The target was a DUF306 domain-containing protein from Sphingomonas sanxanigenens, and the sequence used may represent a single domain of it.

Target sequence: MTILLILAGCAAPPASQPTSPPPPPPTADAAGLTGIWAIKAIDNQPLEGAPATIAFAGDRVSGTTGCNRFNGSFQLAGDRLTIGALGTTRMACPPPLMQRETVLLARFAAPLAVSGGAAGTLTLTGTGGETVLLERQ

The binder was a minibinder of 78 residues, with this starting sequence: SAEEVIVYIMDFQMNHPESEFLFQLLIDFYKEEKFRKYLLKLIKELGSPEKAAKDLYEKYKDVPEEELEKEFKKYLEN

Folding the sequences together gives this model.
């Protein structure tokens, strides 16, 4: 009972998070996100068929869904990735690739959290827990 | 960075779908350390990754496919 009074005095120093800086972590810093990535899985389901890629550098994002190419801008604040409106090519592909493209572009159009995993991987996680697994090429 | 050069070339390709082979070749050669070193040198010479990407794109966009790989292999030899 008496020991609890000591904690009330300092409320767990809120500045305990000293800080940092530009979040360098391998999960989300510019060096961590910068690169060319294979899209390996959507919601833990491995991609099959034509390869899909996404690449980040500077403030630009570009890639392919396996059907159409896309490009645009992005911003990264901490682990919060925001991709702007994407330009896309307009090729017609077989229905499975078109369905995959629709899912990927919808995920990229919504807010994403970037987190690291196994070496050379990143996971993009949507607000509902949806995931896209990236592997550095 | 060398990655920025590649991404800017991807941006250029959006309006030039005929460049697909050049784009694929750049991704393959980007995996080679000597090619990444060349890209860093080019960035330094031209002042930015965007200028380096534009220079590479303009230099190679009209080169026939069989000559492109030969030209890119020179970057691994020097």
């Amino acid at each position: 009972m008496t020991i609890l009074l000591i904690l009330a005095g300092c409320a767990a120093p809120p500045a305990s998070q000293p800080t940092s800086p530009p979040p360098p972590p391998p999960t989300a810093d510019a060096a961590g996100l910068t690169g060319i990535w294979a899209i390996k899985a959507i919601d833990n389901q491995p991609l099959e068929g034509a390869p899909a890629t996404i690449a980040f550098a500077g403030d630009r994002v570009s890639g392919t869904t396996g059907c159409n190419r896309f490009n645009g801008s992005f911003q990264l604040a901490g682990d919060r990735l925001t991709i702007g409106a994407l330009g896309t090519t307009r090729m017609a592909c077989p229905p499975p690739l078109m369905q995959r493209e629709t899912v990927l572009l919808a995920r990229f159009a919504a807010p994403l959290a970037v987190s690291g995993g196994a070496a050379g991987t990143l996971t993009l996680t949507g607000t509902g827990g949806e995931t896209v697994l990236l592997e550095r090429q | 960075s060398a990655e920025e050069v590649i991404v800017y070339i991807m941006d250029f390709q959006m309006n030039h779908p005929e460049s697909e082979f050049l784009f694929q070749l750049l991704i393959d050669f980007y995996k080679e350390e000597k090619f990444r070193k060349y890209l860093l040198k080019l960035i330094k010479e031209l002042g930015s990754p965007e200028k380096a990407a534009k220079d590479l794109y303009e230099k190679y966009k009209d080169v026939p496919e069989e000559e492109l790989e030969k030209e890119f292999k020179k970057y691994l030899e020097n």

The site lay across several target strands and their neighbouring loops. Its strand residues included Ile36, Ala55, Phe56, Ala57, Arg60, Arg69, Phe70 and Asn71, with Thr34, Gly58, Gly87 to Thr89 and Gln137 in the loops. All structures and outcomes described here were computed, and no affinity was measured. Each step made one substitution in the current lead, initially the starting design.

## Step 1: Val7 to leucine

With leucine in place of Val7, the interface was plausibly as stable as before. In the binder's first helix, valine rested against target Ala55, Phe56, Ala57 and Arg60. Leucine retained these partners and reached target Val61, while binder Glu3 lost contact with target Gly35. The larger aliphatic side chain brought no net gain, and the lead was unchanged.

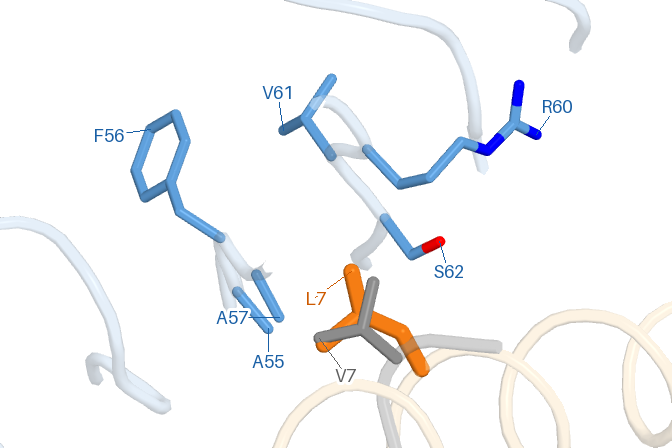
Leucine in place of Val7 near target Ala55 to Ala57 and Arg60 to Ser62, with the old side chain gray, the new one orange and target residues blue. In every panel, a dashed line is a polar contact in that particular model; some don't hold up in repeat predictions, and the text doesn't count them.

## Step 2: Met14 to phenylalanine

Phenylalanine in place of Met14 was likely beneficial for binding. From the loop after the first helix, methionine had lain against target Arg69, Phe70, Asn71, Gly87 and Thr88. Phenylalanine kept these contacts, added target Thr89 and made a backbone hydrogen bond to Arg69. A broad, rigid ring may cover this patch better than a flexible chain.

Elsewhere, binder Glu3 left target Thr34, gaining a hydrogen bond to the backbone of target Ile36 and a salt bridge with target Arg136. Binder Val7 lost contact with target Arg60, and binder Glu20 lost its salt bridge with target Arg69. This variant became the current lead.

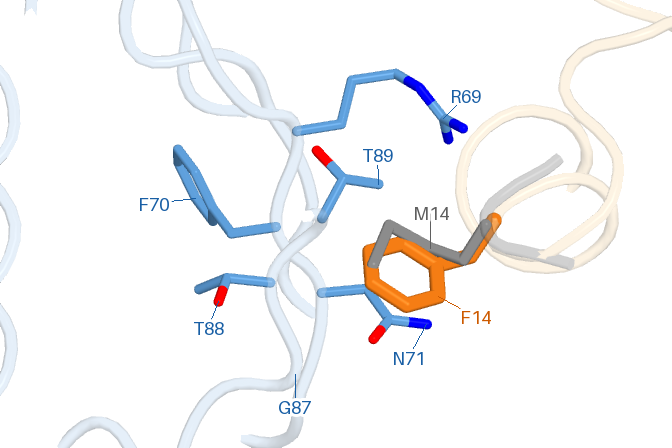
Phenylalanine in place of Met14, with target Arg69 to Asn71 and Gly87 to Thr89.

## Step 3: Val7 to tyrosine

With tyrosine in place of Val7, predicted affinity fell sharply. Valine now sat against target Ile36, Ala55, Phe56 and Ala57, whereas the variant could not be placed reliably on the target. A bulky phenol may not fit where the helix approaches these strands so closely. Valine was retained.

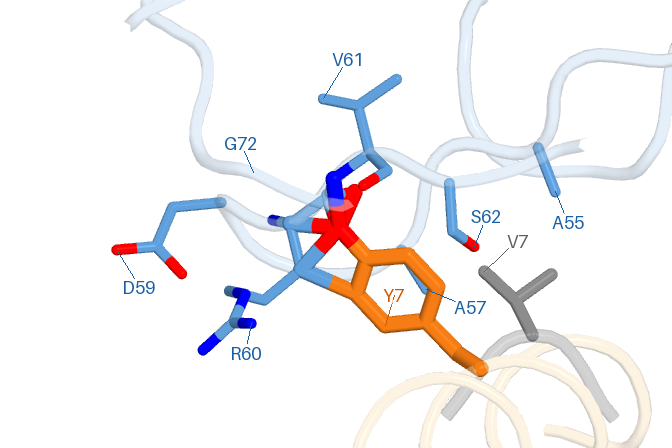
Tyrosine in place of Val7, with target Ala55, Ala57, Arg60 and Ser62.

## Step 4: Glu4 to glutamine

Where glutamine stood in place of Glu4, modelled affinity dropped steeply. The glutamate, in the first helix, had contacted target Thr34 and Ala57, and the variant had no dependable binding arrangement. Glutamine preserves the size while removing the charge, but no salt bridge was present to explain the loss. The substitution was discarded.

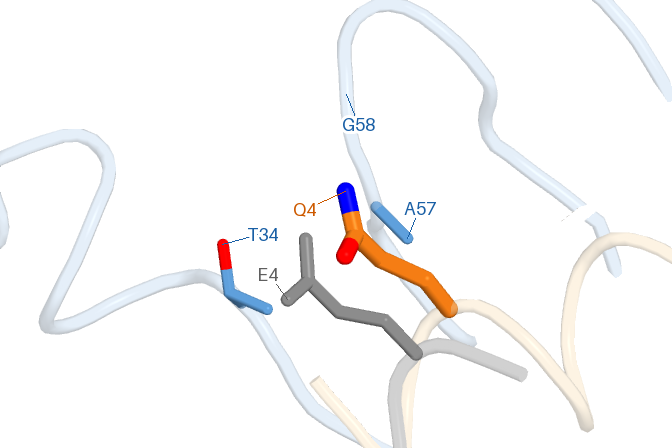
Glutamine in place of Glu4, with target Thr34, Ala57 and Gly58.

## Step 5: Tyr38 to phenylalanine

The variant with phenylalanine in place of Tyr38 was predicted to perform on par with the current lead. Neither side chain, in the binder's third helix, made sustained contact with the target, so the hydroxyl appeared dispensable. The lead kept its tyrosine.

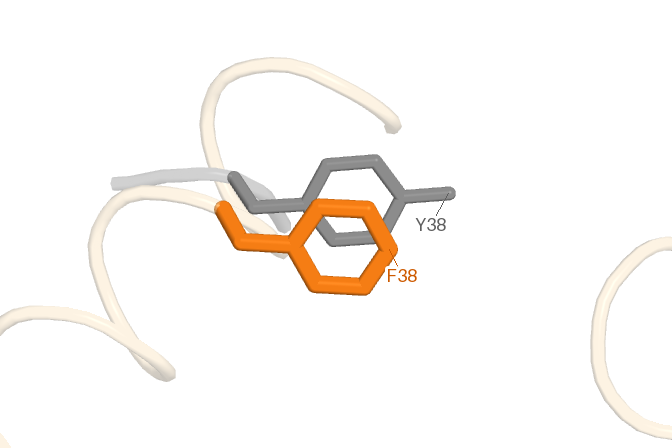
Phenylalanine in place of Tyr38, with no target residue close enough to be drawn.

## Step 6: Pro17 to tryptophan

With tryptophan in place of Pro17, the interface was plausibly less stable. Both residues, in the second helix, only grazed target Arg69, so the large ring added little contact. Binder Asp11 gained a backbone hydrogen bond to target Asn71, while binder Phe14 lost its own to target Arg69. Proline may help to shape the adjacent binder loop, and it was kept.

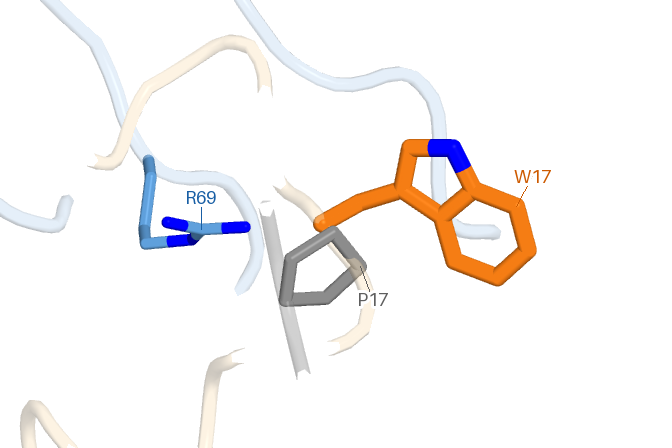
Tryptophan in place of Pro17, with target Arg69.

## Step 7: Glu4 to lysine

Lysine in place of Glu4 was likely to be strongly detrimental to binding. The glutamate's contacts with target Thr34 and Ala57 gave way to an uncertain placement of the whole binder. Reversing the charge had thus failed as removing it had, although these uncharged partners offered no clear reason. Glutamate stayed.

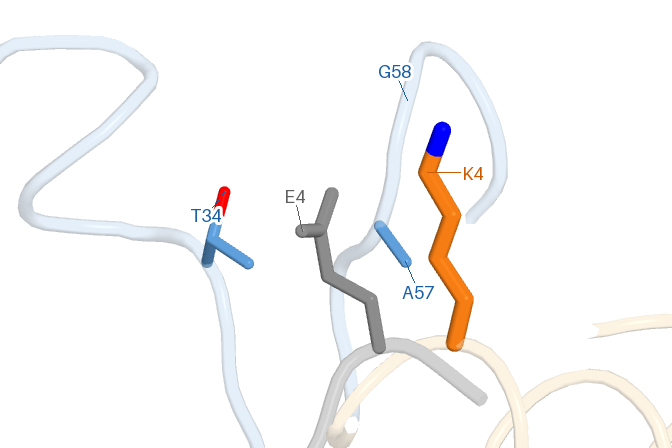
Lysine in place of Glu4, with target Thr34, Ala57 and Gly58.

## Step 8: Gln13 to lysine

With lysine in place of Gln13, computed affinity rose. Glutamine, at the end of the first helix, had only brushed target Arg69, and lysine made no persistent target contact. However, binder Glu20 regained its salt bridge with that arginine, binder Phe23 settled against it, and binder Asp11 gained a backbone hydrogen bond to target Asn71. Binder Met10 lost contact with target Ser62, and binder Phe14 lost its backbone hydrogen bond to Arg69.

The benefit was probably indirect, perhaps because the arginine was left free to engage the second helix. This variant became the current lead.

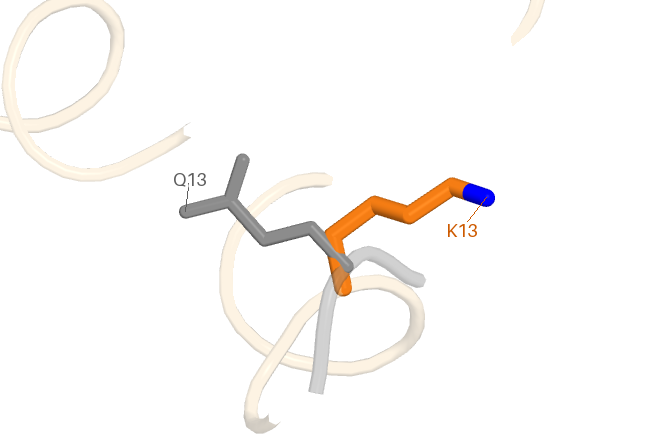
Lysine in place of Gln13, with no target residue near enough to be shown.

## Step 9: Val7 to tyrosine

When tyrosine was tried in place of Val7 in this new lead, expected affinity declined severely. Valine had still occupied the patch formed by target Ile36 and Ala55 to Ala57, and the variant again lacked a credible bound position. Lys13 had apparently done nothing to accommodate the ring, and the lead stood.

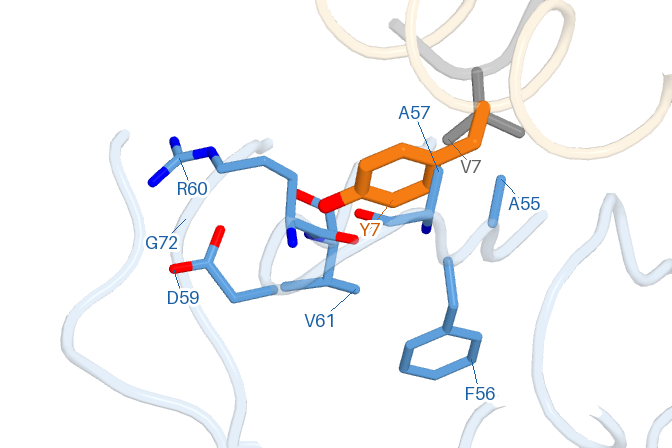
Tyrosine in place of Val7, laid onto the earlier design's pose, with target Ala55 to Ala57 and Arg60.

## Step 10: Glu20 to glutamine

The variant with glutamine in place of Glu20 was predicted to perform far worse than the current lead. From the second helix, the glutamate had formed a salt bridge with target Arg69, which a neutral amide cannot reproduce. The variant's position was unresolved, suggesting that this lead relied on the charge pair, even though an earlier one had managed without it. Glutamate was retained.

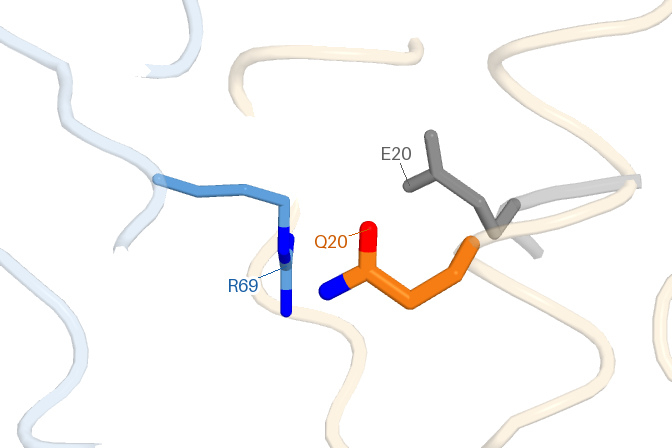
Glutamine in place of Glu20, with target Arg69.

## Step 11: Phe14 to alanine

With alanine in place of Phe14, the interface was plausibly less stable. The ring had spanned target Arg69, Phe70, Asn71, Gly87 and Thr88, whereas alanine reached only Asn71. Binder Glu3 also lost its hydrogen bond to the backbone of target Ile36. Together with the methionine comparison, this suggested that the patch rewards broad hydrophobic coverage, and phenylalanine remained.

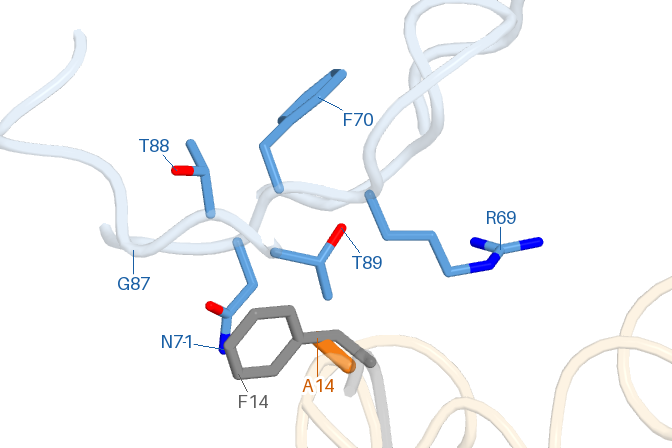
Alanine in place of Phe14, with target Arg69 to Asn71 and Gly87 to Thr89.

## Step 12: Glu4 to aspartate

Aspartate in place of Glu4 was likely to be highly unfavorable for binding. Whereas glutamate had lain against target Thr34 and Ala57, the shorter acid yielded no trustworthy complex. Negative charge alone was therefore insufficient. The position may need glutamate's length and charge together, though the contacts did not establish why. The lead was unchanged.

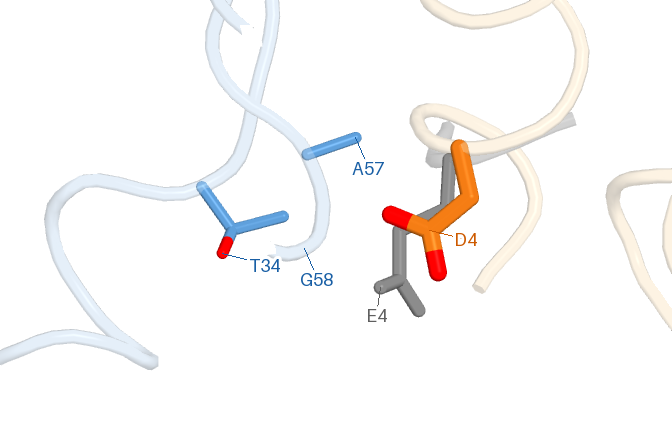
Aspartate in place of Glu4, with target Thr34, Ala57 and Gly58.

## Step 13: Val7 to isoleucine

With isoleucine in place of Val7, predicted affinity fell markedly. Valine's fit against target Ile36 and Ala55 to Ala57 was replaced by an ill-defined binding mode. Size alone could not account for this, since leucine is equally large and had been tolerated in the starting design. Side-chain shape or the intervening substitutions may have made the difference. Valine was kept.

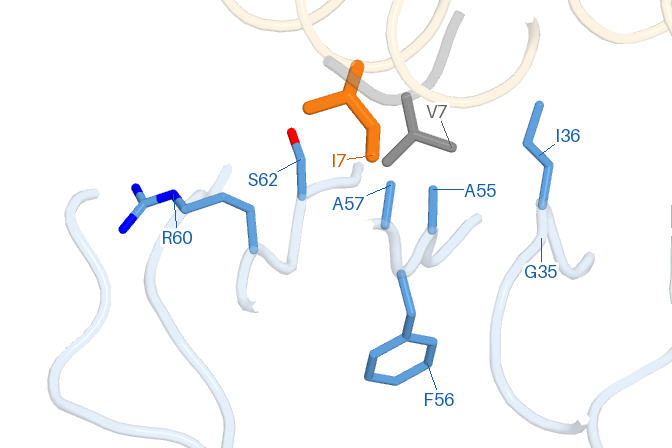
Isoleucine in place of Val7, with target Gly35, Ile36 and Ala55 to Ala57.

## Step 14: Lys31 to glutamate

Where glutamate stood in place of Lys31, modelled affinity dropped sharply. The lysine, in the second helix, had made only marginal contact with target Gln137, yet the variant could not be positioned with confidence. So slight a contact did not explain the result, although an acid might be repelled by the target's terminal carboxylate at that residue. Lysine stayed.

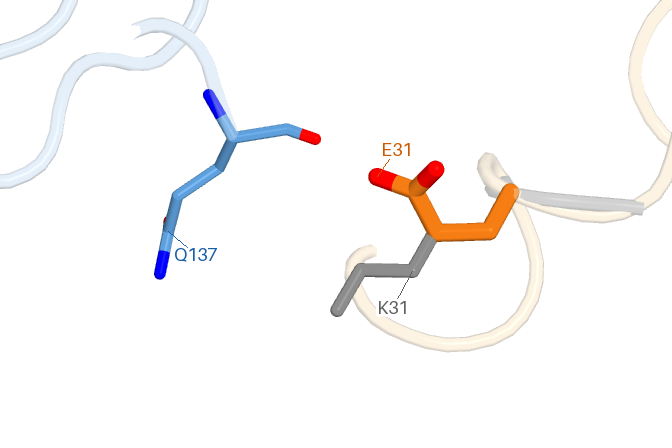
Glutamate in place of Lys31, laid onto the earlier design's pose, with target Gln137.

## Step 15: Ile9 to leucine

The variant with leucine in place of Ile9 was predicted to outperform the current lead. Neither residue, in the first helix, contacted the target consistently. Nevertheless, binder Ile27 and Tyr30 came to rest on target Ile36, and Tyr30 formed a hydrogen bond to the backbone of target Gln137. Binder Glu3 lost its hydrogen bond to Ile36 and its salt bridge with target Arg136.

Leucine generally suits helices better than isoleucine, and it may have adjusted the binder's internal packing to bring the second helix closer to the target. This variant became the current lead.

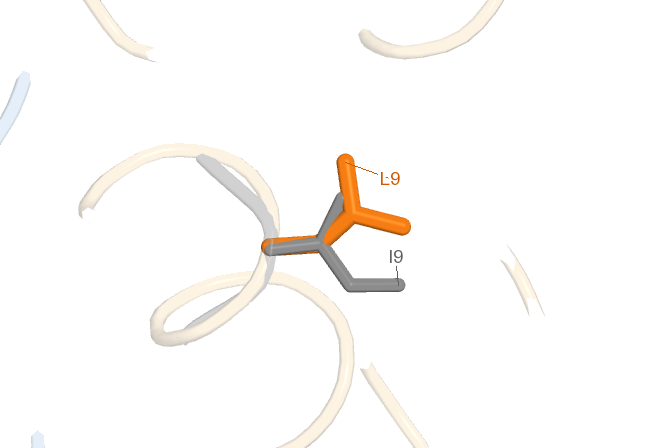
Leucine in place of Ile9, with no target residue close enough to be drawn.

## Step 16: Val7 to tyrosine

With tyrosine in place of Val7 in the Leu9 lead, the interface was plausibly much less stable. Valine had kept its seat against target Ile36 and Ala55 to Ala57, while tyrosine once more left the complex poorly defined. The same result in successive leads supported a local limit on bulk, and valine remained.

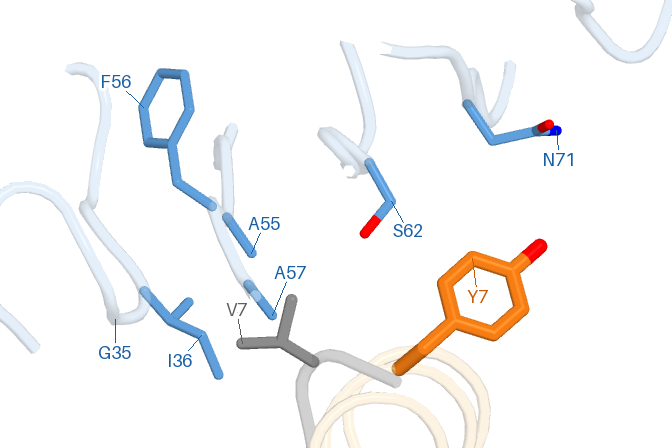
Tyrosine in place of Val7, with target Gly35, Ile36 and Ala55 to Ala57.

## Step 17: Glu3 to isoleucine

Isoleucine in place of Glu3 was likely detrimental to binding. Near the start of the first helix, glutamate had only skimmed target Gly35, Ile36 and Arg136. Isoleucine made firmer contact with Gly35 and Ile36, and binder Val7 also reached Gly35. However, binder Ile6 and Tyr30 lost their contacts with Ile36, Tyr30 lost its hydrogen bond to target Gln137, and binder Glu4 approached the like-charged target Asp29. The new hydrophobic contact apparently displaced more useful ones, and it was not carried forward.

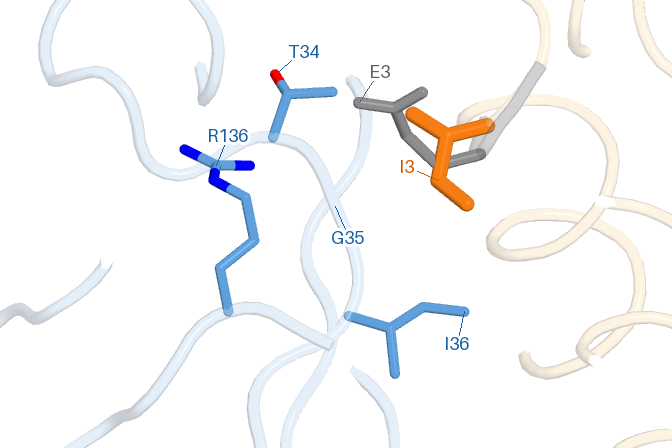
Isoleucine in place of Glu3, with target Thr34, Gly35, Ile36 and Arg136.

## Step 18: Asp11 to isoleucine

With isoleucine in place of Asp11, computed affinity fell steeply. The aspartate, in the first helix, had formed a salt bridge with target Arg60 and both side-chain and backbone hydrogen bonds with target Asn71. No reliable complex emerged for the variant, probably because a hydrocarbon side chain satisfies neither polar partner. Aspartate was retained.

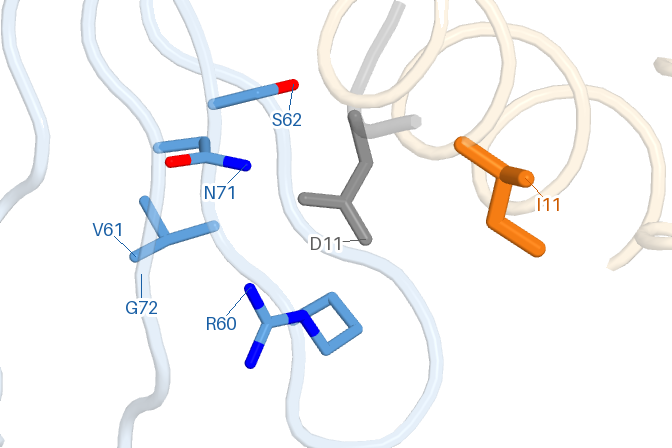
Isoleucine in place of Asp11, laid onto the earlier design's pose, with target Arg60, Ser62 and Asn71.

## Step 19: Val7 to asparagine

Where asparagine stood in place of Val7, expected affinity declined severely. Valine had covered target Ile36 and Ala55 to Ala57, and the variant's placement was uncertain. Asparagine is similar in size, but burying its amide against this largely nonpolar patch would probably be costly. The lead was unchanged.

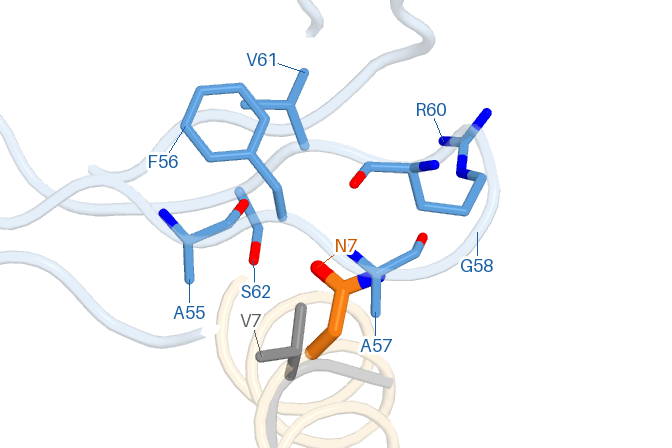
Asparagine in place of Val7, laid onto the earlier design's pose, with target Ala55 to Ala57 and Arg60.

## The resulting design

The best design overall carried leucine in place of Ile9, lysine in place of Gln13 and phenylalanine in place of Met14. It was predicted to bind far better than the starting design, and its interface was modelled with confidence.

Final sequence: SAEEVIVYLMDFKFNHPESEFLFQLLIDFYKEEKFRKYLLKLIKELGSPEKAAKDLYEKYKDVPEEELEKEFKKYLEN

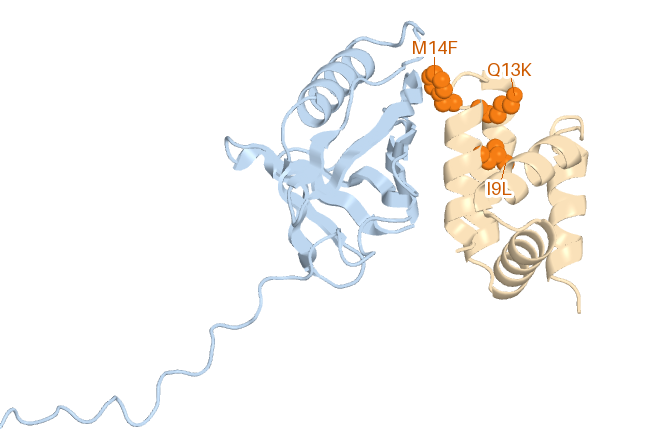
The whole final complex, with the target pale blue, the binder pale orange and the side chains that differ from the start as orange spheres.

## What the target wants from a binder

The predictions favored a compact aliphatic residue, valine, at binder position 7 against target Ala55 to Ala57, and a broad hydrophobic ring at position 14 against target Phe70, Asn71, Gly87 and Thr88. They also favored acids facing the target's arginines, with binder Asp11 engaging target Arg60 and Asn71, and binder Glu20 pairing with target Arg69 beside binder Phe23. Binder Ile6, Val7, Met10, Ile27 and Tyr30 supplied a hydrophobic surround for target Ile36, while binder Tyr8 and Tyr30 hydrogen-bonded to the target backbone at Gly58 and Gln137, respectively. Leu9 and Lys13 appeared to help indirectly, and Glu4 and Lys31 were worth keeping for reasons their contacts left unclear.

The predictions argued against tyrosine, isoleucine or asparagine at binder position 7, truncating Phe14, and removing the charge of Asp11 or Glu20. They also disfavored isoleucine at position 3 and tryptophan at position 17, where added hydrophobic surface came at the expense of existing interactions.